Editing a nanobody against an SLH domain-containing protein

The target is an SLH domain-containing protein from a Caldisericales bacterium.

Target sequence: MTYLEAAKAKLNYPLTDNAFTLALTDRGLTASADYSNCSAFQLAYADTIMTLIHSPNVSEGGYSISMSERDNLLKLAQGIYEANGASSPMPKPTAKFVQRW

Starting nanobody, numbered sequentially: EVQLVESGGGLVQPGGSLRLSCAASGRTSSIKSMAWFRQAPGQEREFVAGILLLYDFDLYADSVRGRFTNSRDNSKNTLYLQMNSLRAEDTAVYYCAASESDSFRGLREASGYDYWGQGTLVTVSS

In silico complex, binder last:
């Protein structure tokens, strides 16, 4: 199983292969290499989640994400970043985001 | 092999509370996700709540959001479901499930789980 195949299987949402490949490459991984659930992969996966939920083209591609599902995906990405010692790409959230604990 | 044992079911009045436990044993280090499902008579199994363990990420069915809460004791390999404000519609056999996968969309799907407990009955009636 390649990194690309694993990222697509874990998210199971229709991002392009280029979107996954870019996220993997930005974290120093080769998309066609053998998959390992390393920290770099987990962070790349979280990056694809952030791309998905901030993409203006999701609904135009014939695919839409409900507001509650978007919130779930954001929480997941934040959990992945935290588990790997990384900061959210946004400023620290309000007490509301912290209180999701 | 992983074994899951549910406990904590019983009879409770509407508005009451119960806490379910799911104790995992065996090769538990391979488990990446766990969930609660429920099945009322004549119904399909329904997703209730789930967790991706590595990320401490909880997901709830809309029908239980705000009333039910996952938690766990990592030292005991035990998942808990705190059920508050119980309603007659919550009456079901509750099943604990576990998977070696951490797929987000697979978290809601019964087919995404490799291991299942025997179930514990929850009855909500006056």
């Amino acid at each position: 199983m390649t990194y690309l195949e694993a990222a697509k299987a874990k998210l199971n949402y229709p991002l392009t292969d280029n979107a996954f490949t870019l996220a993997l490459t930005d974290r120093g991984l080769t998309a066609s290499a053998d998959y390992s659930n390393c920290s770099a992969f987990q962070l790349a996966y979280a990056d694809t989640i952030m791309t998905l939920i901030h993409s203006p083209n999701v609904s135009e591609g014939g695919y839409s994400i409900s507001m509650s599902e978007r919130d779930n995906l954001l929480k997941l990405a934040q959990g992945i970043y935290e588990a790997n010692g990384a900061s959210s790409p946004m400023p620290k959230p309000t007490a509301k985001f912290v209180q999701r604990w | 092999e992983v074994q899951l044992v549910e406990s904590g079911g019983g009879l409770v009045q509407p508005g009451g509370s119960l806490r379910l436990s799911c104790a995992a044993s065996g090769r538990t280090s391979s488990i990446k996700s766990m969930a609660w499902f429920r099945q009322a008579p004549g119904q399909e199994r329904e997703f209730v709540a789930g967790i991706l363990l590595l990320y401490d990420f909880d997901l709830y069915a809309d029908s239980v959001r705000g009333r039910f809460t996952n938690s766990r004791d990592n030292s005991k390999n035990t998942l808990y479901l705190q059920m508050n404000s119980l309603r007659a519609e919550d009456t079901a056999v509750y099943y604990c499930a576990a998977s070696e996968s951490d797929s987000f969309r697979g978290l809601r799907e019964a087919s995404g789980y490799d291991y299942w407990g025997q179930g514990t009955l929850v009855t909500v009636s006056s």

All structures and changes in binding described here are predicted, not measured.

1. Tyr55Arg replaces a CDR2 ring that rests against the target's Leu76, Gly79 and Ile80. Predicted binding falls far below the baseline, our starting nanobody. No reliable pose emerges, probably because a charged side chain suits this nonpolar patch poorly.

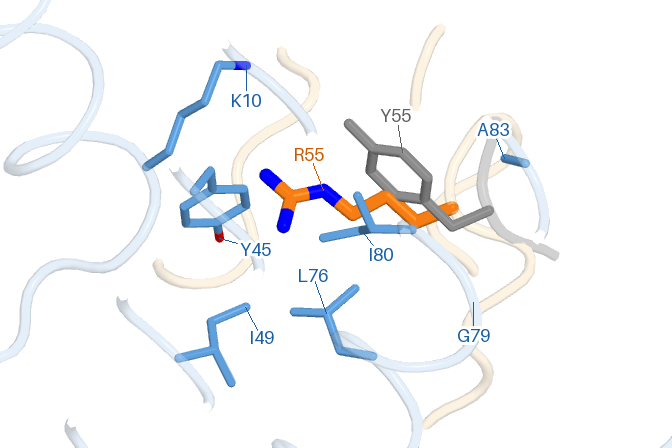
Tyr55Arg laid onto the earlier pose near target Leu76, Gly79 and Ile80, with the old side chain gray, the new one orange and target residues blue. Each close-up shows one of several predicted models, with close polar atoms joined by dashes; some don't hold up in repeat predictions, and the text doesn't count them.

2. Ile31Leu + Tyr55Phe changes a CDR1 residue with no lasting target contact and removes the hydroxyl from that same ring. With both in place, modelled binding is weaker than the baseline's. The pose is uncertain, and we cannot tell which edit is responsible.

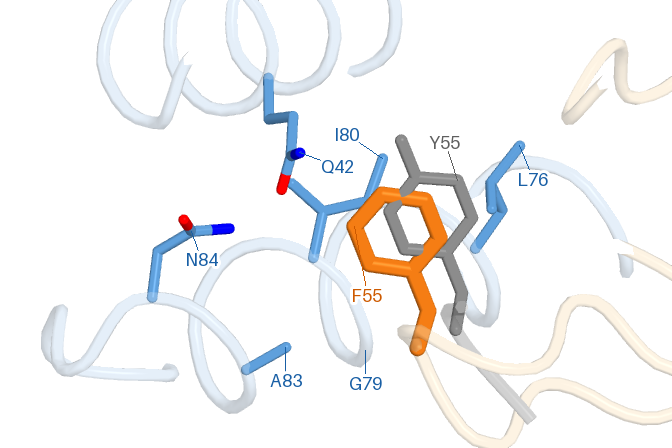
Tyr55Phe beside target Leu76, Gly79 and Ile80.

3. Leu52Thr + Leu54Thr alters CDR2 leucines that only graze the target, the first at Leu76, the second at Gln42 and Ala83. This is probably a much worse binder, with no settled pose. Such light contacts hardly explain that; smaller, β-branched side chains may reshape the loop.

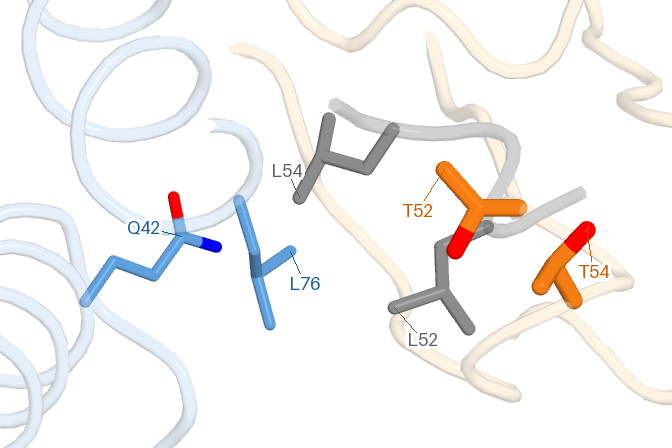
Leu52Thr and Leu54Thr near target Gln42 and Leu76.

4. Phe57Ser removes a CDR2 ring lying against the target's helical residues Asn72, Lys75 and Leu76. It seems to hurt predicted binding badly, and the nanobody cannot be placed reliably. Serine is presumably too small and polar to cover the leucine and the lysine's aliphatic stem.

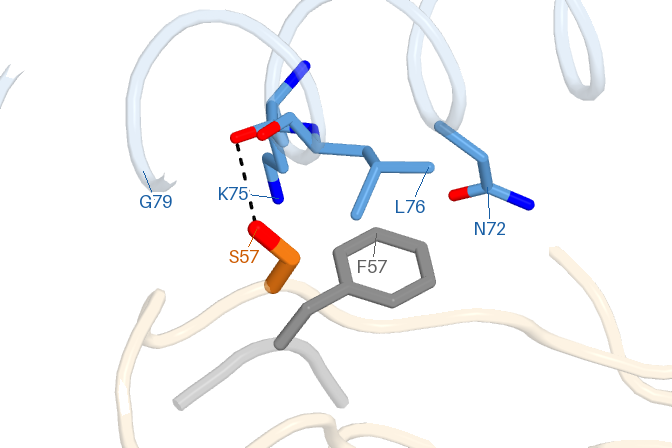
Phe57Ser beside target Asn72, Lys75 and Leu76.

5. Ser33Thr + Leu54Glu + Tyr55Phe combines a CDR1 position lacking steady contact, the leucine brushing target Gln42 and Ala83, and the ring on Leu76, Gly79 and Ile80. Computed binding is weaker than the baseline's. With no dependable pose, the loss cannot be pinned on any one edit.

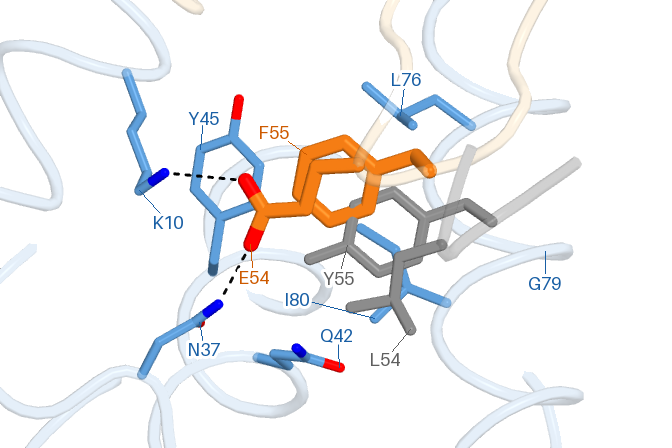
Leu54Glu and Tyr55Phe near target Lys10, Gln42, Leu76 and Ile80.

6. Gly112Ala adds a methyl group at a CDR3 position that makes no regular contact with the target. The prediction is a much poorer binder, without a trustworthy pose. Contacts offer no explanation, though in this sequence the loop may rely on glycine's flexibility.

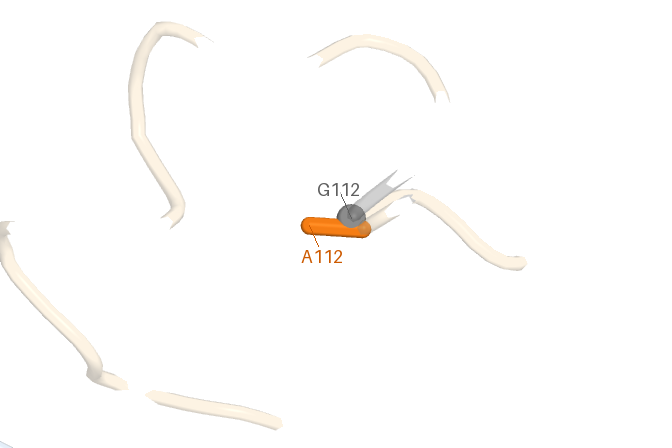
Gly112Ala laid onto the earlier pose, with no target residue close enough to draw.

7. Leu59Phe + Phe104Ile edits both CDR2 and CDR3. Leu59 touches target Asn72, while Phe104 lies against Tyr13, Glu69, Leu73 and Leu76 and makes a main-chain hydrogen bond with Lys10. The pair looks very damaging to predicted binding, and the pose is unresolved. Isoleucine may fill the ring's site poorly, or the larger residue 59 may crowd its surroundings.

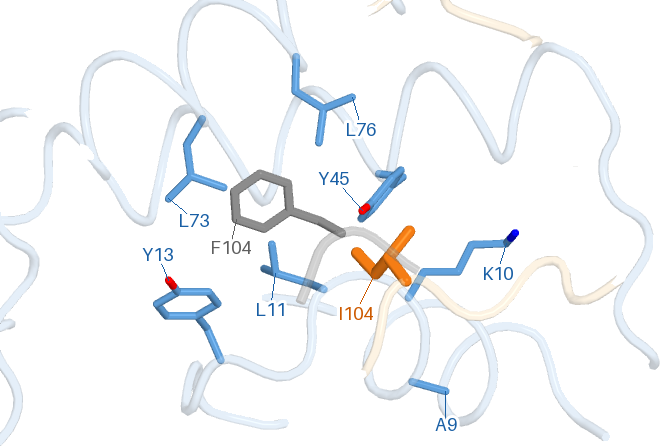
Phe104Ile laid onto the earlier pose near target Lys10, Tyr13, Leu73 and Leu76.

8. Lys32Leu + Tyr55Phe + Glu109Leu replaces charged residues in CDR1 and CDR3, neither in steady contact, along with the ring on target Leu76, Gly79 and Ile80. Modelled binding is stronger, and this design becomes the baseline. Phe55 keeps the tyrosine's contacts and adds target Gln42, Leu32 brushes Asn37, and Leu109 has no regular partner. Phenylalanine plausibly suits the nonpolar patch, but it also appears in designs 2 and 5, so the gain may depend on the accompanying edits.

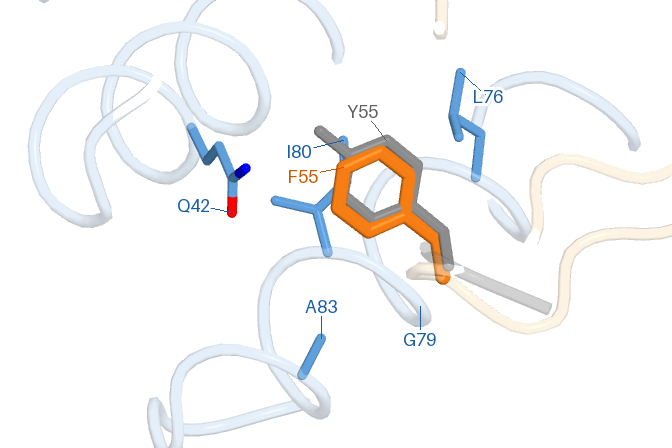
Tyr55Phe among target Gln42, Leu76, Gly79 and Ile80.

9. Arg108Ile replaces a CDR3 arginine that forms a salt bridge with target Glu69. This is likely a far weaker binder than the baseline, and no clear pose is found. Isoleucine cannot pair with a carboxylate, so the lost charge is a reasonable suspect.

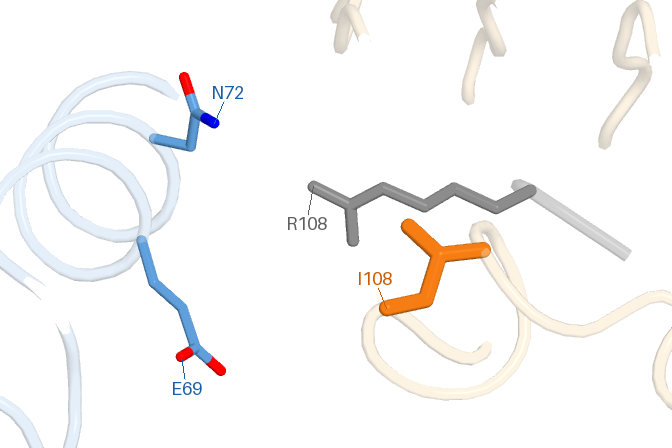
Arg108Ile near target Glu69 and Asn72.

10. Leu32Gly + Phe55Tyr removes the side chain grazing target Asn37 and restores the hydroxyl to the ring on Gln42, Leu76, Gly79 and Ile80. Predicted binding suffers heavily, and the placement becomes doubtful. Glycine may loosen CDR1, or the hydroxyl may be unwelcome here; the design does not separate these.

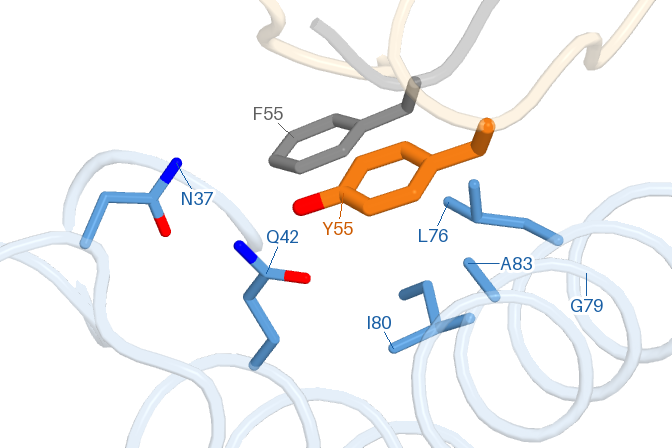
Phe55Tyr near target Gln42, Leu76, Gly79 and Ile80.

11. Phe55Trp + Phe104Gly enlarges that ring and deletes the one now resting on target Glu69, Asn72, Leu73 and Leu76. Computed binding is far below the baseline's, with no convincing pose. Glycine would leave nonpolar surface uncovered, although tryptophan's bulk could also contribute.

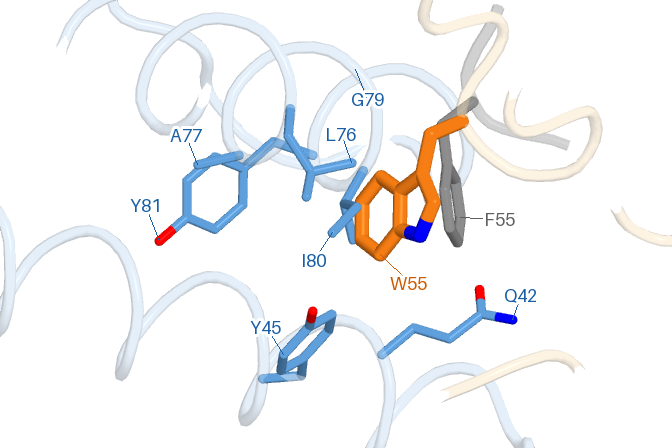
Phe55Trp laid onto the earlier pose near target Tyr45, Leu76 and Ile80.

12. Leu54Glu puts an acid at the CDR2 position that lightly touches target Gln42 and Ala83. The model indicates a better binder, which becomes the baseline. Glu54 forms a salt bridge with target Lys10, hydrogen-bonds to Tyr35 and lies against Asn37. The pose shifts: binder Phe55 gains Lys10 and Tyr45 but leaves Gly79, Phe57 leaves Asn72, and Phe104 leaves Glu69. Binder Arg65 also approaches the like-charged target Lys75. The new polar bonds apparently outweigh these costs, though design 5 suggests that the benefit depends on the surrounding sequence.

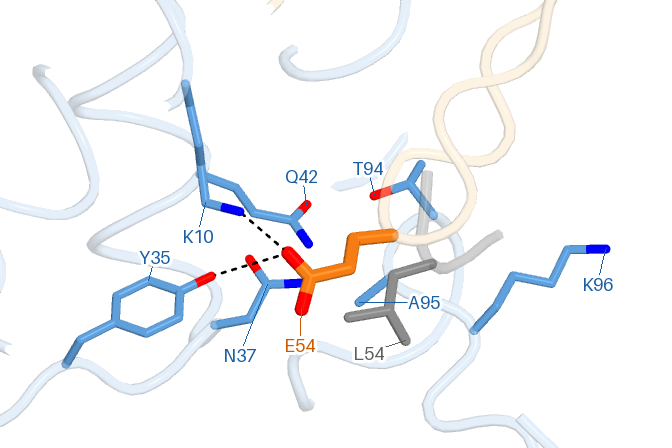
Leu54Glu beside target Lys10, Tyr35, Asn37 and Gln42.

13. Ser33Thr + Gly112Ala adds a methyl group in each of CDR1 and CDR3, at positions without persistent target contact. The pair seems to help predicted binding and is carried into the baseline. Neither new residue engages the target steadily, so contacts do not explain the gain. Both edits appeared in weaker predictions, designs 5 and 6, so any effect on loop shape is probably context dependent.

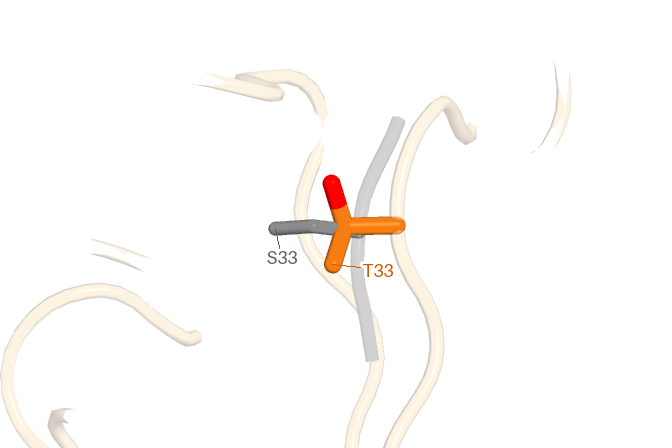
Ser33Thr, with no target residue near enough to show.

14. Glu54His replaces the acid that pairs with target Lys10, hydrogen-bonds to Tyr35, rests on Asn37 and makes a backbone hydrogen bond with Gln42. With histidine in place, modelled binding is much weaker than the baseline's. His54 offers only a hydrogen bond to Asn37. This single edit argues that the carboxylate and its network matter, and that polarity alone is insufficient.

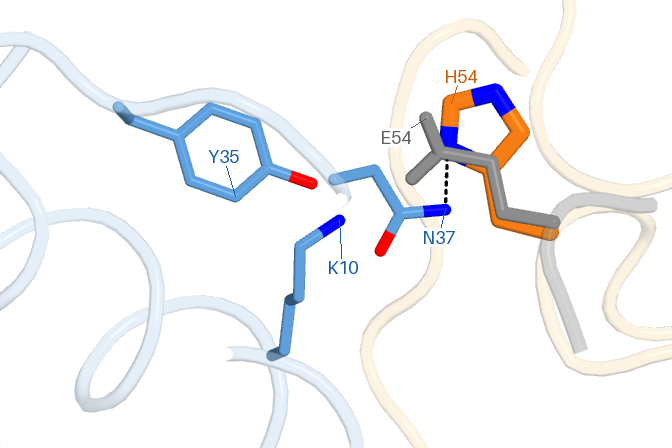
Glu54His near target Lys10, Tyr35 and Asn37.

15. Asp58Asn neutralizes a CDR2 residue with no consistent target contact, between binder Phe57 and Leu59. This is probably a better binder, and it becomes the baseline. Asn58 finds no regular partner on the target either, so any benefit is presumably indirect, through charge or loop conformation.

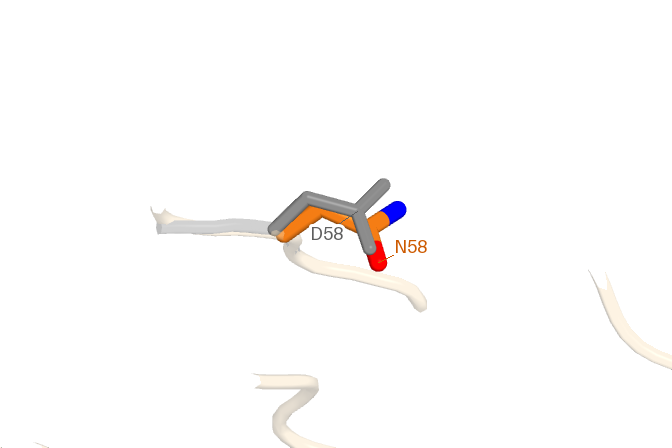
Asp58Asn, with no target residue within drawing distance.

16. Ser103Gly + Arg105Gly + Arg108Lys reworks CDR3. Ser103 skims target Ala9 and Lys10, and Arg108 now only brushes Asn72. Arg105 rests on Tyr13 and hydrogen-bonds to Tyr63 and the Asn12 backbone. Predicted binding drops steeply, and no well-defined pose remains. Losing Arg105's hold on these target loops is a likely cause, but the glycines may also slacken CDR3, and the lysine is not tested alone.

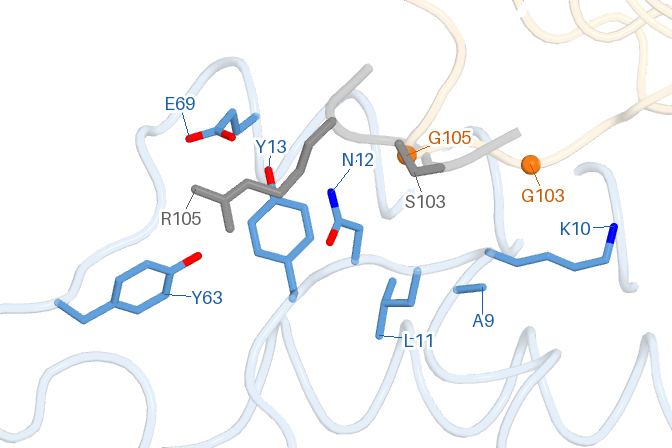
Ser103Gly and Arg105Gly near target Ala9, Lys10, Asn12, Tyr13 and Tyr63.

17. Glu54Trp + Phe55Tyr + Ser103Trp changes the acid bonded to target Lys10, Tyr35, Asn37 and Gln42, the ring on Lys10, Gln42, Tyr45, Leu76 and Ile80, and the serine skimming Ala9 and Lys10. Computed binding is far weaker than the baseline's. Trp54 merely grazes Gln42 and Ala83, Tyr55 lies on Gly79 and Ile80, and Trp103 settles against Ala9 and Lys10. Elsewhere, binder Phe57, Phe104 and Arg105 regain packing with Asn72, Glu69 and Asn12, respectively. However, binder Asp102 stops packing against Lys10, and Phe104 loses its main-chain bond to it. The added packing apparently cannot replace the polar interactions around that lysine.

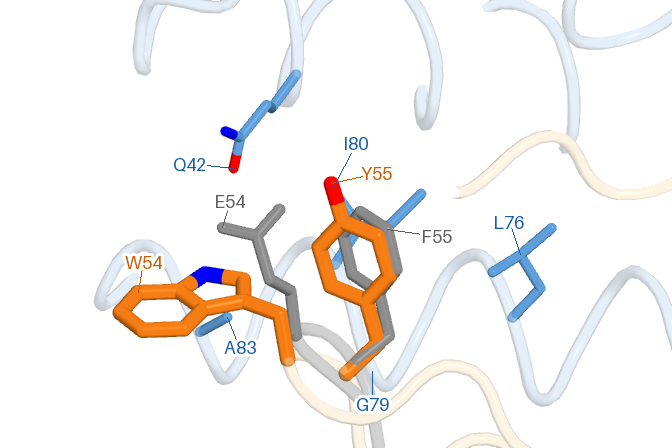
Glu54Trp and Phe55Tyr near target Gln42, Leu76, Ile80 and Ala83, with the old binder laid onto the new pose.

The best overall is design 15, carrying Lys32Leu + Ser33Thr + Leu54Glu + Tyr55Phe + Asp58Asn + Glu109Leu + Gly112Ala. It is predicted to bind far better than the starting nanobody, with a confidently modelled interface.

Final sequence: EVQLVESGGGLVQPGGSLRLSCAASGRTSSILTMAWFRQAPGQEREFVAGILLEFDFNLYADSVRGRFTNSRDNSKNTLYLQMNSLRAEDTAVYYCAASESDSFRGLRLASAYDYWGQGTLVTVSS

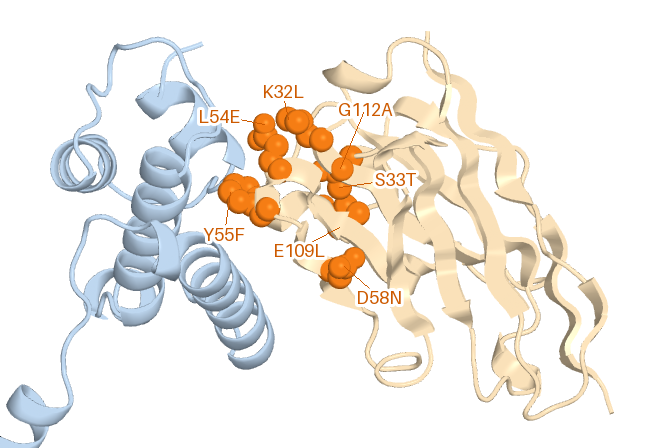
The final complex, with the target pale blue, the binder pale orange and side chains that differ from the start as orange spheres.

The predictions favor a binder that surrounds target Lys10, with salt bridges from Glu54 and Asp102 and a main-chain hydrogen bond from Phe104. Glutamate at 54 also reaches target Tyr35, Asn37 and Gln42. The target's helical surface around Leu76 favors nonpolar rings: Phe55 toward Tyr45 and Ile80, Phe57 toward Lys75, and Phe104 toward Leu73, with Leu59 alongside on Asn72. At binder position 105, arginine supplies the reach and hydrogen-bond donors for the target's Asn12 backbone and Tyr63 while resting on Tyr13.

The predictions disfavor arginine at binder position 55, serine at 57, histidine in place of Glu54, and isoleucine at 108, at least while Arg108 pairs with target Glu69. Designs that replace Phe104 or Arg105 also fare poorly, though always with other edits present. Positions away from the interface matter too, and an edit disfavored in one sequence can belong to a favored design in another.